# Reviewing nanobody edits against a halobacterial SWIM-type protein

The target was a SWIM-type domain-containing protein from Halobacteria, possibly a single domain of a longer chain.

Target sequence: MAITQSTDVQDDVDGRDRRALREPMVVVQAAPQLYVVYSGEFDRYRVDLEYPPSCECDDWHYRQPDGGCKHARRVLFTIGRREIPDVAGIDPTLPAQRKRMDE

The starting binder was a 121-residue nanobody, numbered sequentially here rather than by an antibody scheme.

Starting sequence: QVQLQESGGGLVQPGGSLRLSCAASGRISSDSIMSWFRQAPGKEREFVATASWNGDTTFYADSVQGRFTVSRDNAKNTVYLQMNSLKPEDTAVYYCAIDNIRGRGRDELYWGQGTQVTVSS

Here is the predicted structure of the unmutated complex.
Amino acid sequence: MAITQSTDVQDDVDGRDRRALREPMVVVQAAPQLYVVYSGEFDRYRVDLEYPPSCECDDWHYRQPDGGCKHARRVLFTIGRREIPDVAGIDPTLPAQRKRMDE
Amino acid sequence: QVQLQESGGGLVQPGGSLRLSCAASGRISSDSIMSWFRQAPGKEREFVATASWNGDTTFYADSVQGRFTVSRDNAKNTVYLQMNSLKPEDTAVYYCAIDNIRGRGRDELYWGQGTQVTVSS
Repeated sequence: MAITQSTDVQDDVDGRDRRALREPMVVVQAAPQLYVVYSGEFDRYRVDLEYPPSCECDDWHYRQPDGGCKHARRVLFTIGRREIPDVAGIDPTLPAQRKRMDE
Repeated sequence: QVQLQESGGGLVQPGGSLRLSCAASGRISSDSIMSWFRQAPGKEREFVATASWNGDTTFYADSVQGRFTVSRDNAKNTVYLQMNSLKPEDTAVYYCAIDNIRGRGRDELYWGQGTQVTVSS
């Protein structure tokens, strides 16, 4: 959990980190700077980290949030560009992928 | 369009082995990512394994590392999941997916119908 435990989800940057940490997602690198995030039963989102970064999801398309949508944040956590905080409830796939990408 | 047909599931005792197959029809890009997922009743689908079509990149979920192996036969347009040392927690419907990454939009992600794997005494 981020340092705040807000039940109000509007404009909460920690909310996107929380979702990126806790939701079941798998990150697969498709090419340099290009990742695919599989989430939910049938969802797939391309995350392109070339400048400027982008994602196919509605949150990115309509809001371009500072720090990225949950999918972009999940990619950044997975590849080591964003530090994974010491909080409970992290989707176990995330640290597993992070460990293997370090190898 | 690509169509996927999984097979090879079944009932097996703990410690046993199964090999799942996923046969693809239609055009498959050499850059495609092939993945296996599984879903136990009442749970979210979870990742099992992935490989690029050309085999350059493989990754396995921690729970199956060392027990499962992905392989492919390009001549048969088929990917395999060899599952060894099976445990009751491996019980699930297993799905294969092929993602034609260079395609555009959601229509380039294809899922099979699933094959049931049951590990029980």

The site spanned strands carrying target V26, V28, A30, L34, V36, Y38, R44, R46 and D48, neighboring loops with P32, F42, E50 and E56, and a helical patch around Q97 and R100. Initially, the binder's CDR3 met target Y38, R44 and R46, its CDR1 lay against V28 and A30, and its CDR2 reached the helix.

All structures and outcomes here were computed, and none was measured in a laboratory. Each mutant was built from and compared with the current lead, initially the starting nanobody. Edits always refer to the binder.

## 1. T50V/F59V

The CDR2 edits T50V/F59V left predicted binding about the same, and the starting design stayed. Binder V50 kept threonine's contact with target V28 and added Y38, while V59 touched target V26 and Q97 instead of Q97 and R100. The pose shifted, and binder Y60 and D62 lost their bonds to target R100. New contacts, including binder R104 with target P32 and D48, may have compensated.

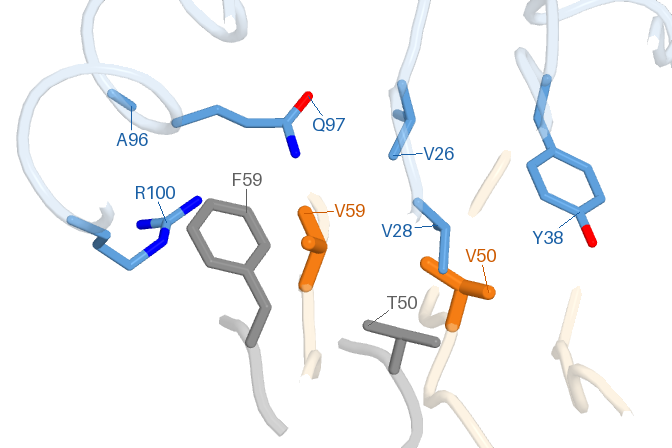
T50V/F59V near target V26, V28, Y38, Q97 and R100, with old side chains gray, new ones orange and target residues blue. The close-ups each come from a single predicted structure, whose polar contacts are dashed; only those that persist from model to model count as bonds in the text.

## 2. D99W/G103T

D99W/G103T, in CDR3, was predicted to bind more weakly and was dropped. Binder D99 had hydrogen-bonded to target Y38 and formed a salt bridge with R44, while the backbone of binder G103 had bonded to target R46. The mutant could not be placed reliably. Losing the carboxylate was a plausible cause, since tryptophan cannot supply its charge, but the threonine may also have contributed.

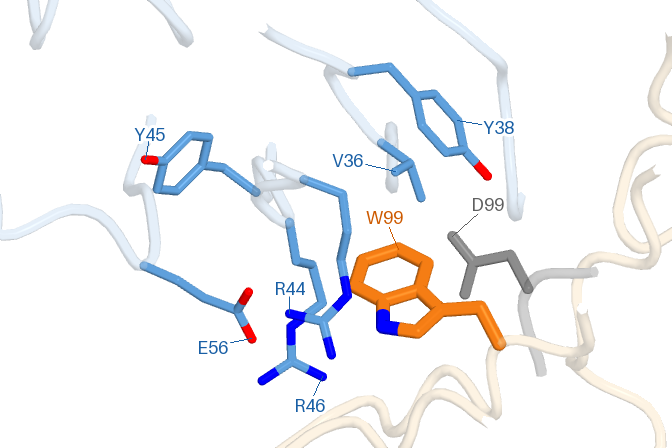
D99W beside target Y38, R44 and R46.

## 3. I101V/G103R

I101V/G103R outperformed the starting design in silico and became the current lead. Binder I101 had touched target A30 and made a backbone hydrogen bond to R46; the smaller valine nestled among A30, L34, V36 and R46. Binder R103 formed salt bridges with target D48 and E50, lay against L34 and hydrogen-bonded to the P32 backbone. The backbone link to target R46 passed to binder R102 and G105. A snugger nonpolar fit and complementary charge probably outweighed the bonds lost at target R100, though neither edit was tested alone.

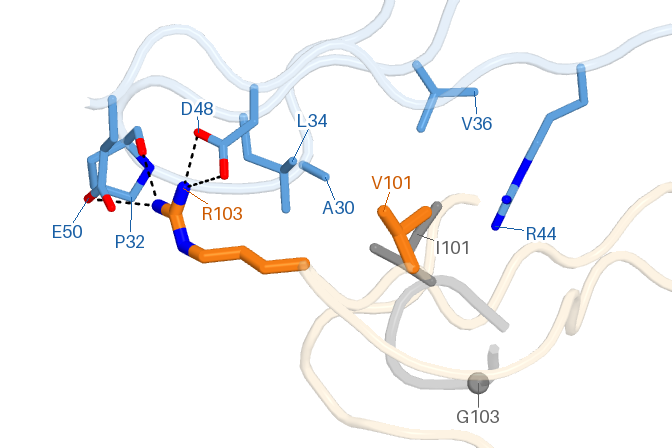
I101V/G103R among target A30, P32, L34, V36, D48 and E50.

## 4. V101R/G105P

V101R/G105P was strongly disfavored by the calculation and was discarded. No dependable pose emerged. Arginine would bring a long, charged side chain into the largely nonpolar site that binder V101 had filled, next to positive target R46. Proline could also have distorted the loop where binder G105 had bonded to that arginine.

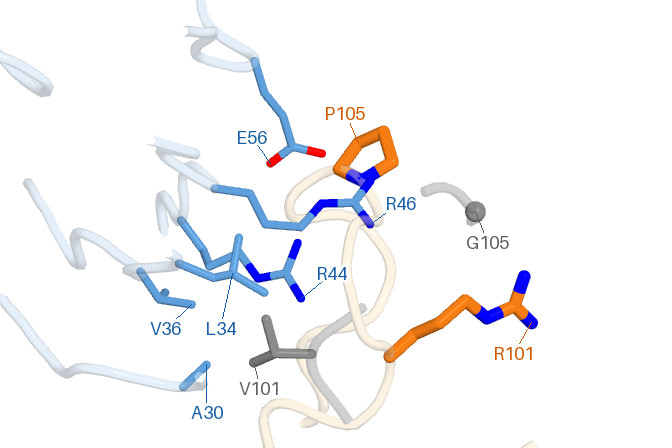
V101R/G105P laid onto the earlier design's pose, near target A30, L34, V36 and R46.

## 5. F59L/D99G

F59L/D99G was predicted to impair binding, so the current lead stood. Binder F59 had rested on target A96, Q97 and R100, and D99 had engaged target Y38 and R44. The mutant's placement was uncertain, but leucine offers less flat surface than phenylalanine, and glycine has no side chain for either polar interaction.

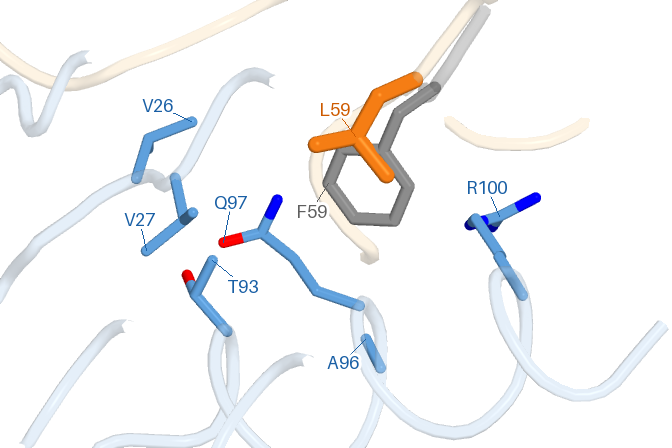
F59L at the helical patch of target T93, A96, Q97 and R100.

## 6. D31L/D99Y

D31L/D99Y underperformed in silico and was set aside. In CDR1, binder L31 only grazed the target around A30, much as aspartate had. Binder Y99 lay against target V36 and R44 and hydrogen-bonded to E56, but gave up the Y38 bond and R44 salt bridge. Binder D107 also moved from target R44 to R46, close to the like charge of E56. Every mutant lacking D99 had fared worse, suggesting that its carboxylate mattered.

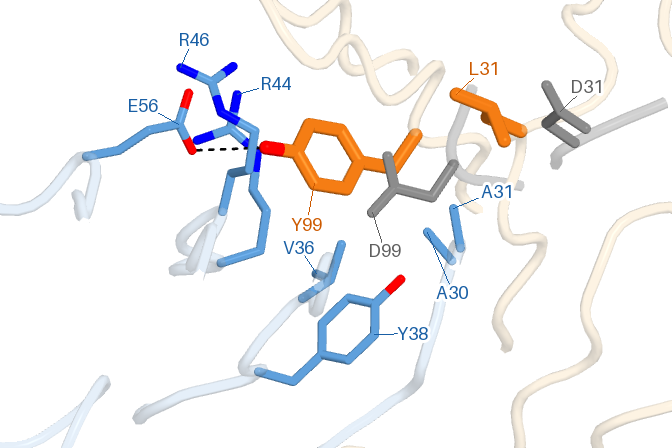
D31L/D99Y with target A30, A31, V36, Y38, R44 and E56.

## 7. V101S/D107V

The calculation heavily disfavored V101S/D107V, and it went no further. Serine would leave less nonpolar surface against target A30, L34 and V36, while valine could not reproduce the salt bridge between binder D107 and target R44. Without a trustworthy pose, either loss remained a possible explanation.

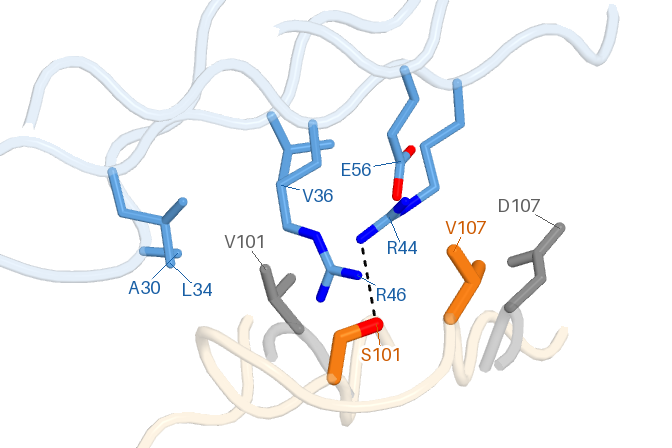
V101S/D107V near target A30, L34, V36, R44 and R46.

## 8. F59L/G105D

Weaker binding was predicted for F59L/G105D, which was not kept. Its binding position was unresolved. The edits removed the binder's aromatic ring from the target helix and added a side chain where its backbone had bonded to target R46. Although aspartate might seem suited to a nearby arginine, the loop may have needed glycine's flexibility.

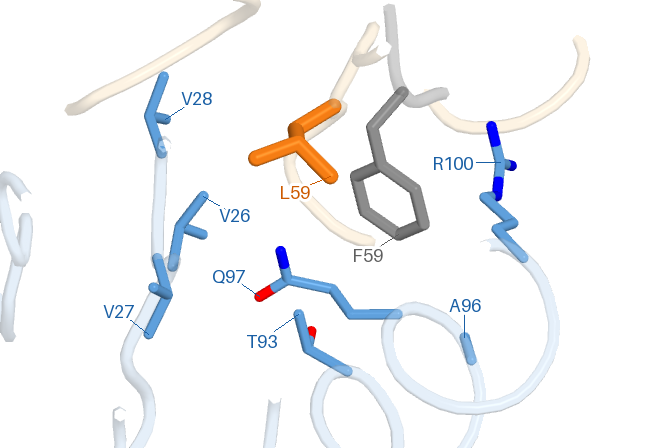
F59L facing target V26, A96, Q97 and R100.

## 9. G105W/E108Q

G105W/E108Q was predicted to bind more weakly, leaving the current lead in place. Again, no convincing pose was found. Binder E108 had only brushed target R44, so the likelier problem was tryptophan's bulk where binder G105 had approached target R46.

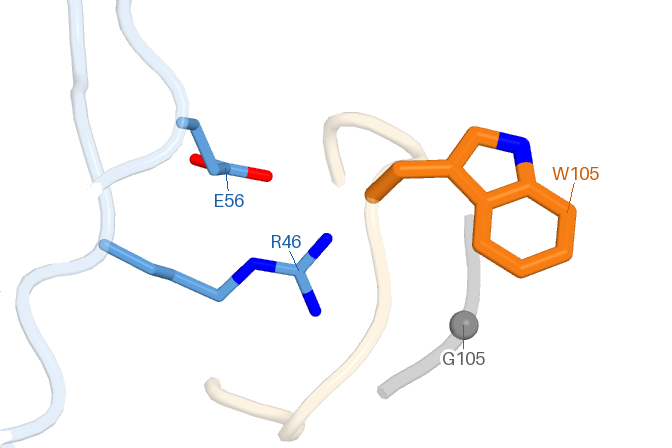
G105W laid onto the earlier design's pose, beside target R46 and E56.

## 10. T50N/F59S

T50N/F59S was disfavored by the calculation and was rejected. Binder N50, like the threonine in the current lead, scarcely reached target V28. Binder S59 retained only a faint contact with target R100, where phenylalanine had covered A96, Q97 and R100. Reduced packing against the helix probably contributed.

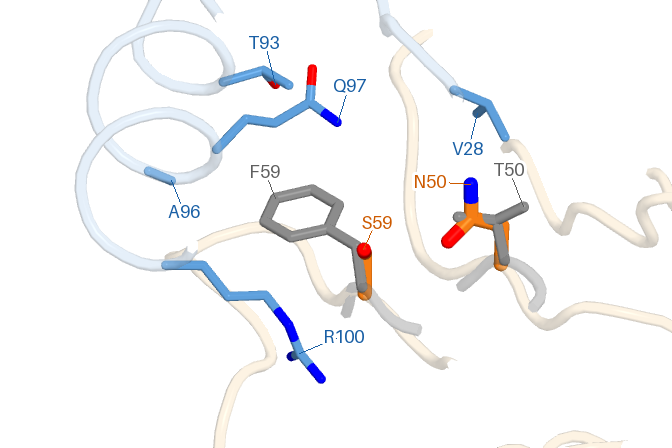
T50N/F59S near target V28, A96, Q97 and R100.

## 11. N100E/R102E

The CDR3 edits N100E/R102E made no clear difference in silico and were not adopted. Binder position 100 had no persistent target contact with either residue. Binder E102 just skimmed target L34 and R46, and the backbone bonds from binder positions 102 and 105 to R46 disappeared. A new salt bridge from binder D107 to target R46 may have offset them.

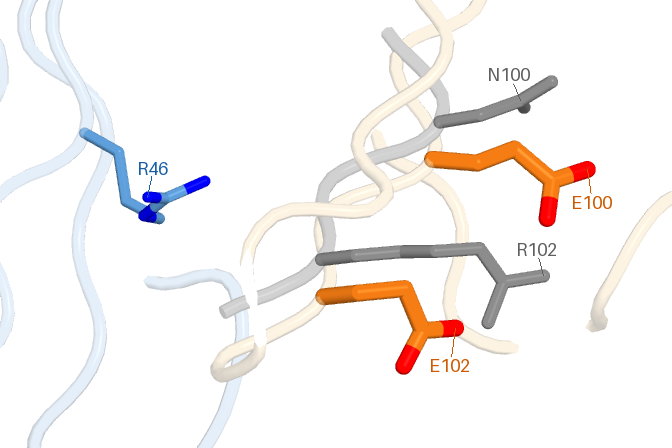
N100E/R102E with target R46.

## 12. R103G/D107N

R103G/D107N was predicted to impair binding and was abandoned. Glycine at binder position 103 surrendered the salt bridges to target D48 and E50, along with the P32 and L34 contacts. Binder N107 made no lasting contact in place of aspartate's bridge to target R44. The pose shifted, and binder R102 lost its bond to target R46. Removing R103 caused the broadest loss of contacts and was probably the costlier edit.

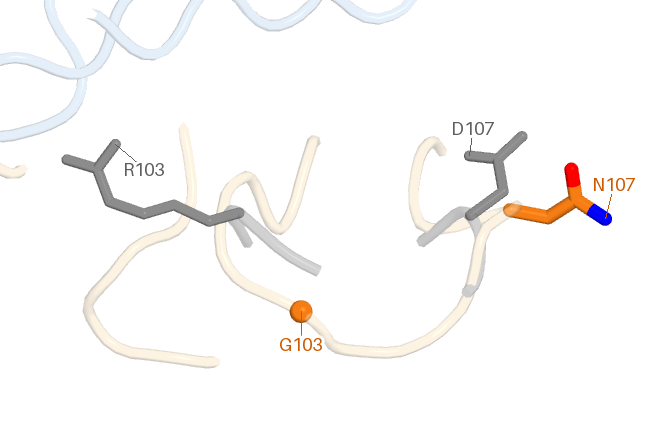
R103G/D107N with the old binder laid onto the new pose and no target residue close enough to draw.

## 13. V101I/R102P

V101I/R102P underperformed the current lead in silico and was not retained. Binder I101 still touched target A30, V36 and R46 but missed L34, hinting that the larger side chain sat less well. Binder P102 preserved the backbone hydrogen bond to target R46, although its ring may have constrained the loop.

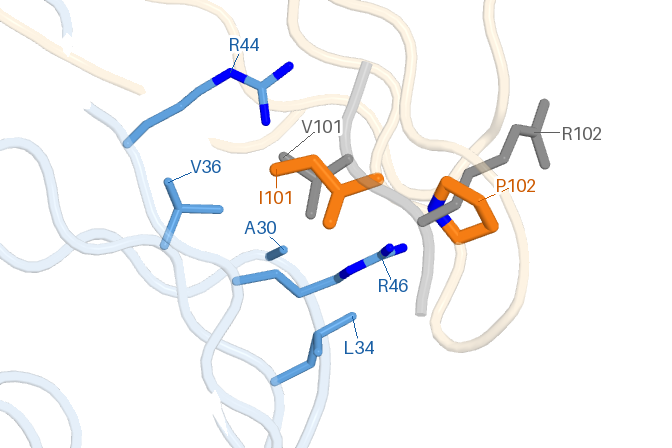
V101I/R102P against target A30, L34, V36 and R46.

## 14. D31S/D107N

D31S/D107N was predicted to bind more tightly and became the current lead. Binder S31 settled against target A30, which aspartate had only grazed. Binder N107 traded the salt bridge with target R44 for light contacts with R44, R46 and E56; its neutral amide may have suited this patch of mixed charge. Elsewhere, binder I33 and S52 gained contacts with target Q29, and binder W53 formed a backbone-to-backbone hydrogen bond with it. These gains apparently outweighed framework contacts lost at target Y38, E41 and F42.

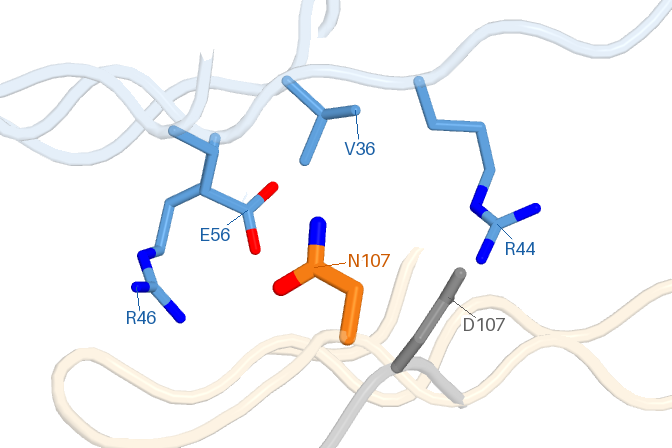
D107N among target R44, R46 and E56.

## 15. S29Y/N100Q

The calculation favored S29Y/N100Q, and both edits were carried forward as the current lead. Neither binder position touched the target consistently, before or after. Binder R103 gained packing against target D48, while binder S31 loosened from target A30. These small changes did not explain the result, though an effect on loop shape was possible.

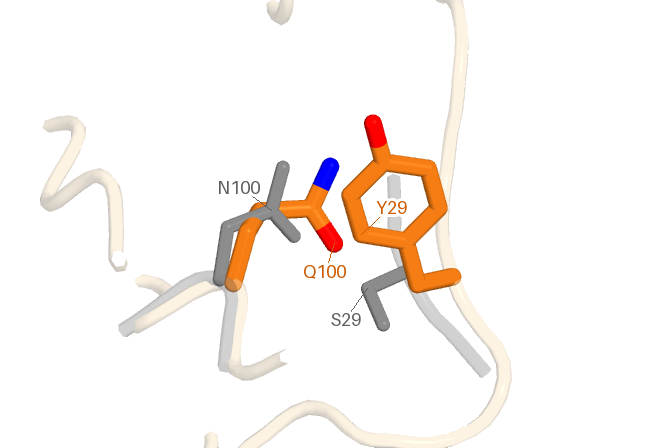
S29Y/N100Q, with no target residue near enough to be shown.

## 16. S31T/G105S

S31T/G105S was predicted to bind more weakly and was passed over. Binder T31 remained at the edge of the interface, near target A30 and A31. Binder S105 kept the backbone bond to target R46, but binder N107 lost the hydrogen bond it made to R46 in the current lead. Even a small side chain at 105 may have disturbed the loop.

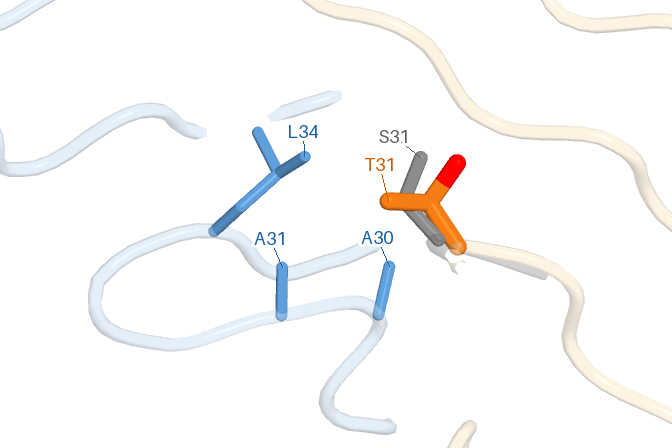
S31T near target A30, A31 and L34.

## 17. S30G/S52G

S30G/S52G underperformed by a wide margin in silico and was dropped. Binder position 30 stayed in only marginal contact with target A30. In CDR2, binder G52 lost serine's packing against target Q29, and binder I33 lost contact with target Y38. The serine may have helped seat CDR1 and CDR2, and the added glycines may have loosened both loops.

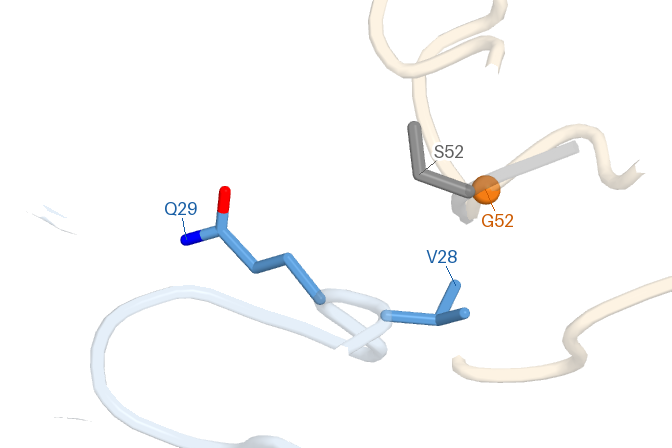
S52G beside target V28 and Q29.

## 18. S32N/N107S

Predicted binding was essentially unchanged by S32N/N107S, and the current lead stayed. Binder N32 gained a backbone-to-backbone hydrogen bond with target A30, while binder S107 lost asparagine's hydrogen bond to target R46. The two changes may have balanced.

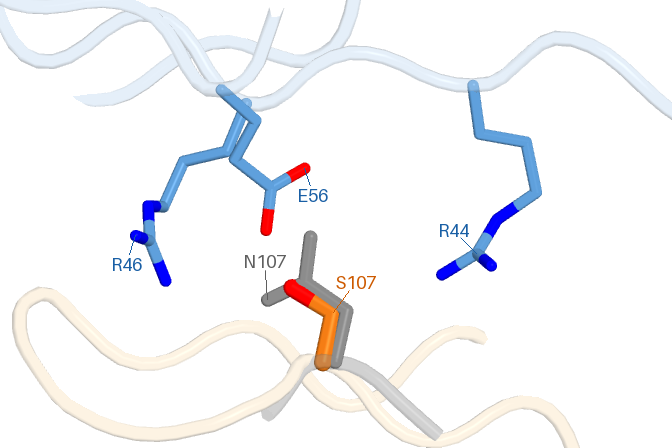
N107S near target R44, R46 and E56.

## 19. S52D/V101L

S52D/V101L was predicted to impair binding severely and was discarded. Binder D52 barely reached target Q29, and binder I33 again lost target Y38, as it had with glycine at 52. Binder L101, like isoleucine, kept target A30, V36 and R46 but missed L34. A new hydrogen bond from binder N107 to target E56 evidently did not compensate. Both edited positions appeared sensitive to side-chain shape.

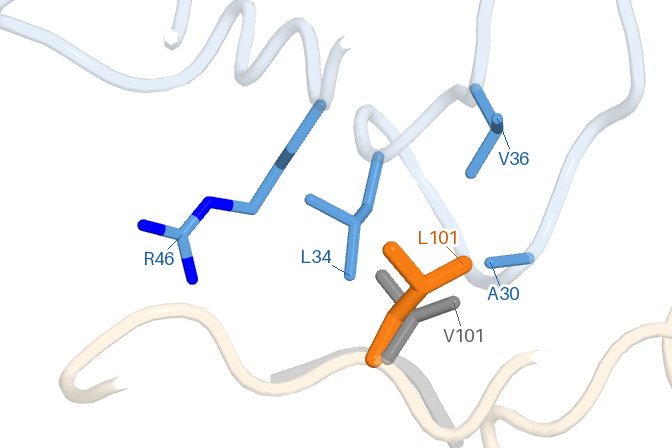
V101L among target A30, L34, V36 and R46.

## The final design and what the target wants

The best design overall was mutant 15, carrying S29Y/D31S/N100Q/I101V/G103R/D107N. It was predicted to bind far more tightly than the starting nanobody, with moderate confidence in the modelled interface.

Final sequence: QVQLQESGGGLVQPGGSLRLSCAASGRIYSSSIMSWFRQAPGKEREFVATASWNGDTTFYADSVQGRFTVSRDNAKNTVYLQMNSLKPEDTAVYYCAIDQVRRRGRNELYWGQGTQVTVSS

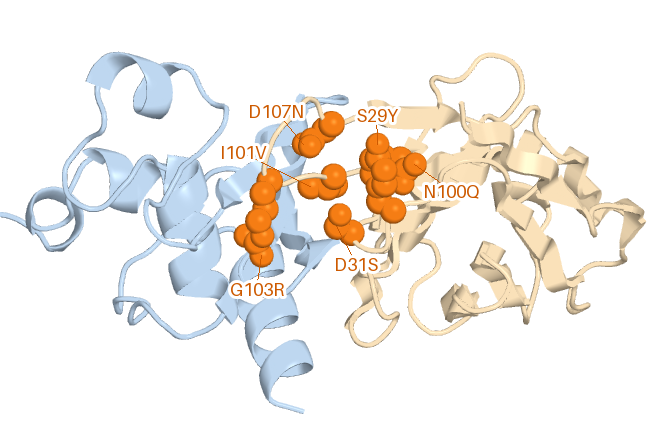
The whole final complex, with the target pale blue, the binder pale orange and side chains that differ from the start as orange spheres.

Because edits came in pairs, the preferences at single positions were inferences. The predictions favored a CDR3 matched to three neighboring patches: a carboxylate at binder 99 for target Y38 and R44, a compact valine at binder 101 for target A30, L34 and V36, and an arginine at binder 103 for target D48 and E50. Around target R46, they favored glycine at binder 105 and accepted a neutral polar residue, asparagine or serine, at binder 107.

Outside CDR3, the favored design used nonpolar binder I33 across target V28, A30, V36 and Y38, with small, polar binder S52 and the backbone of W53 against target Q29. Binder F59 covered target V26, T93 and Q97; valine there was tolerated alongside T50V, whereas mutants with leucine or serine fared worse.

The changes to avoid, by these predictions, were removing the charge at binder 99 or 103, putting a larger or polar residue at 101, adding a side chain at 105, and replacing S52 with glycine or aspartate.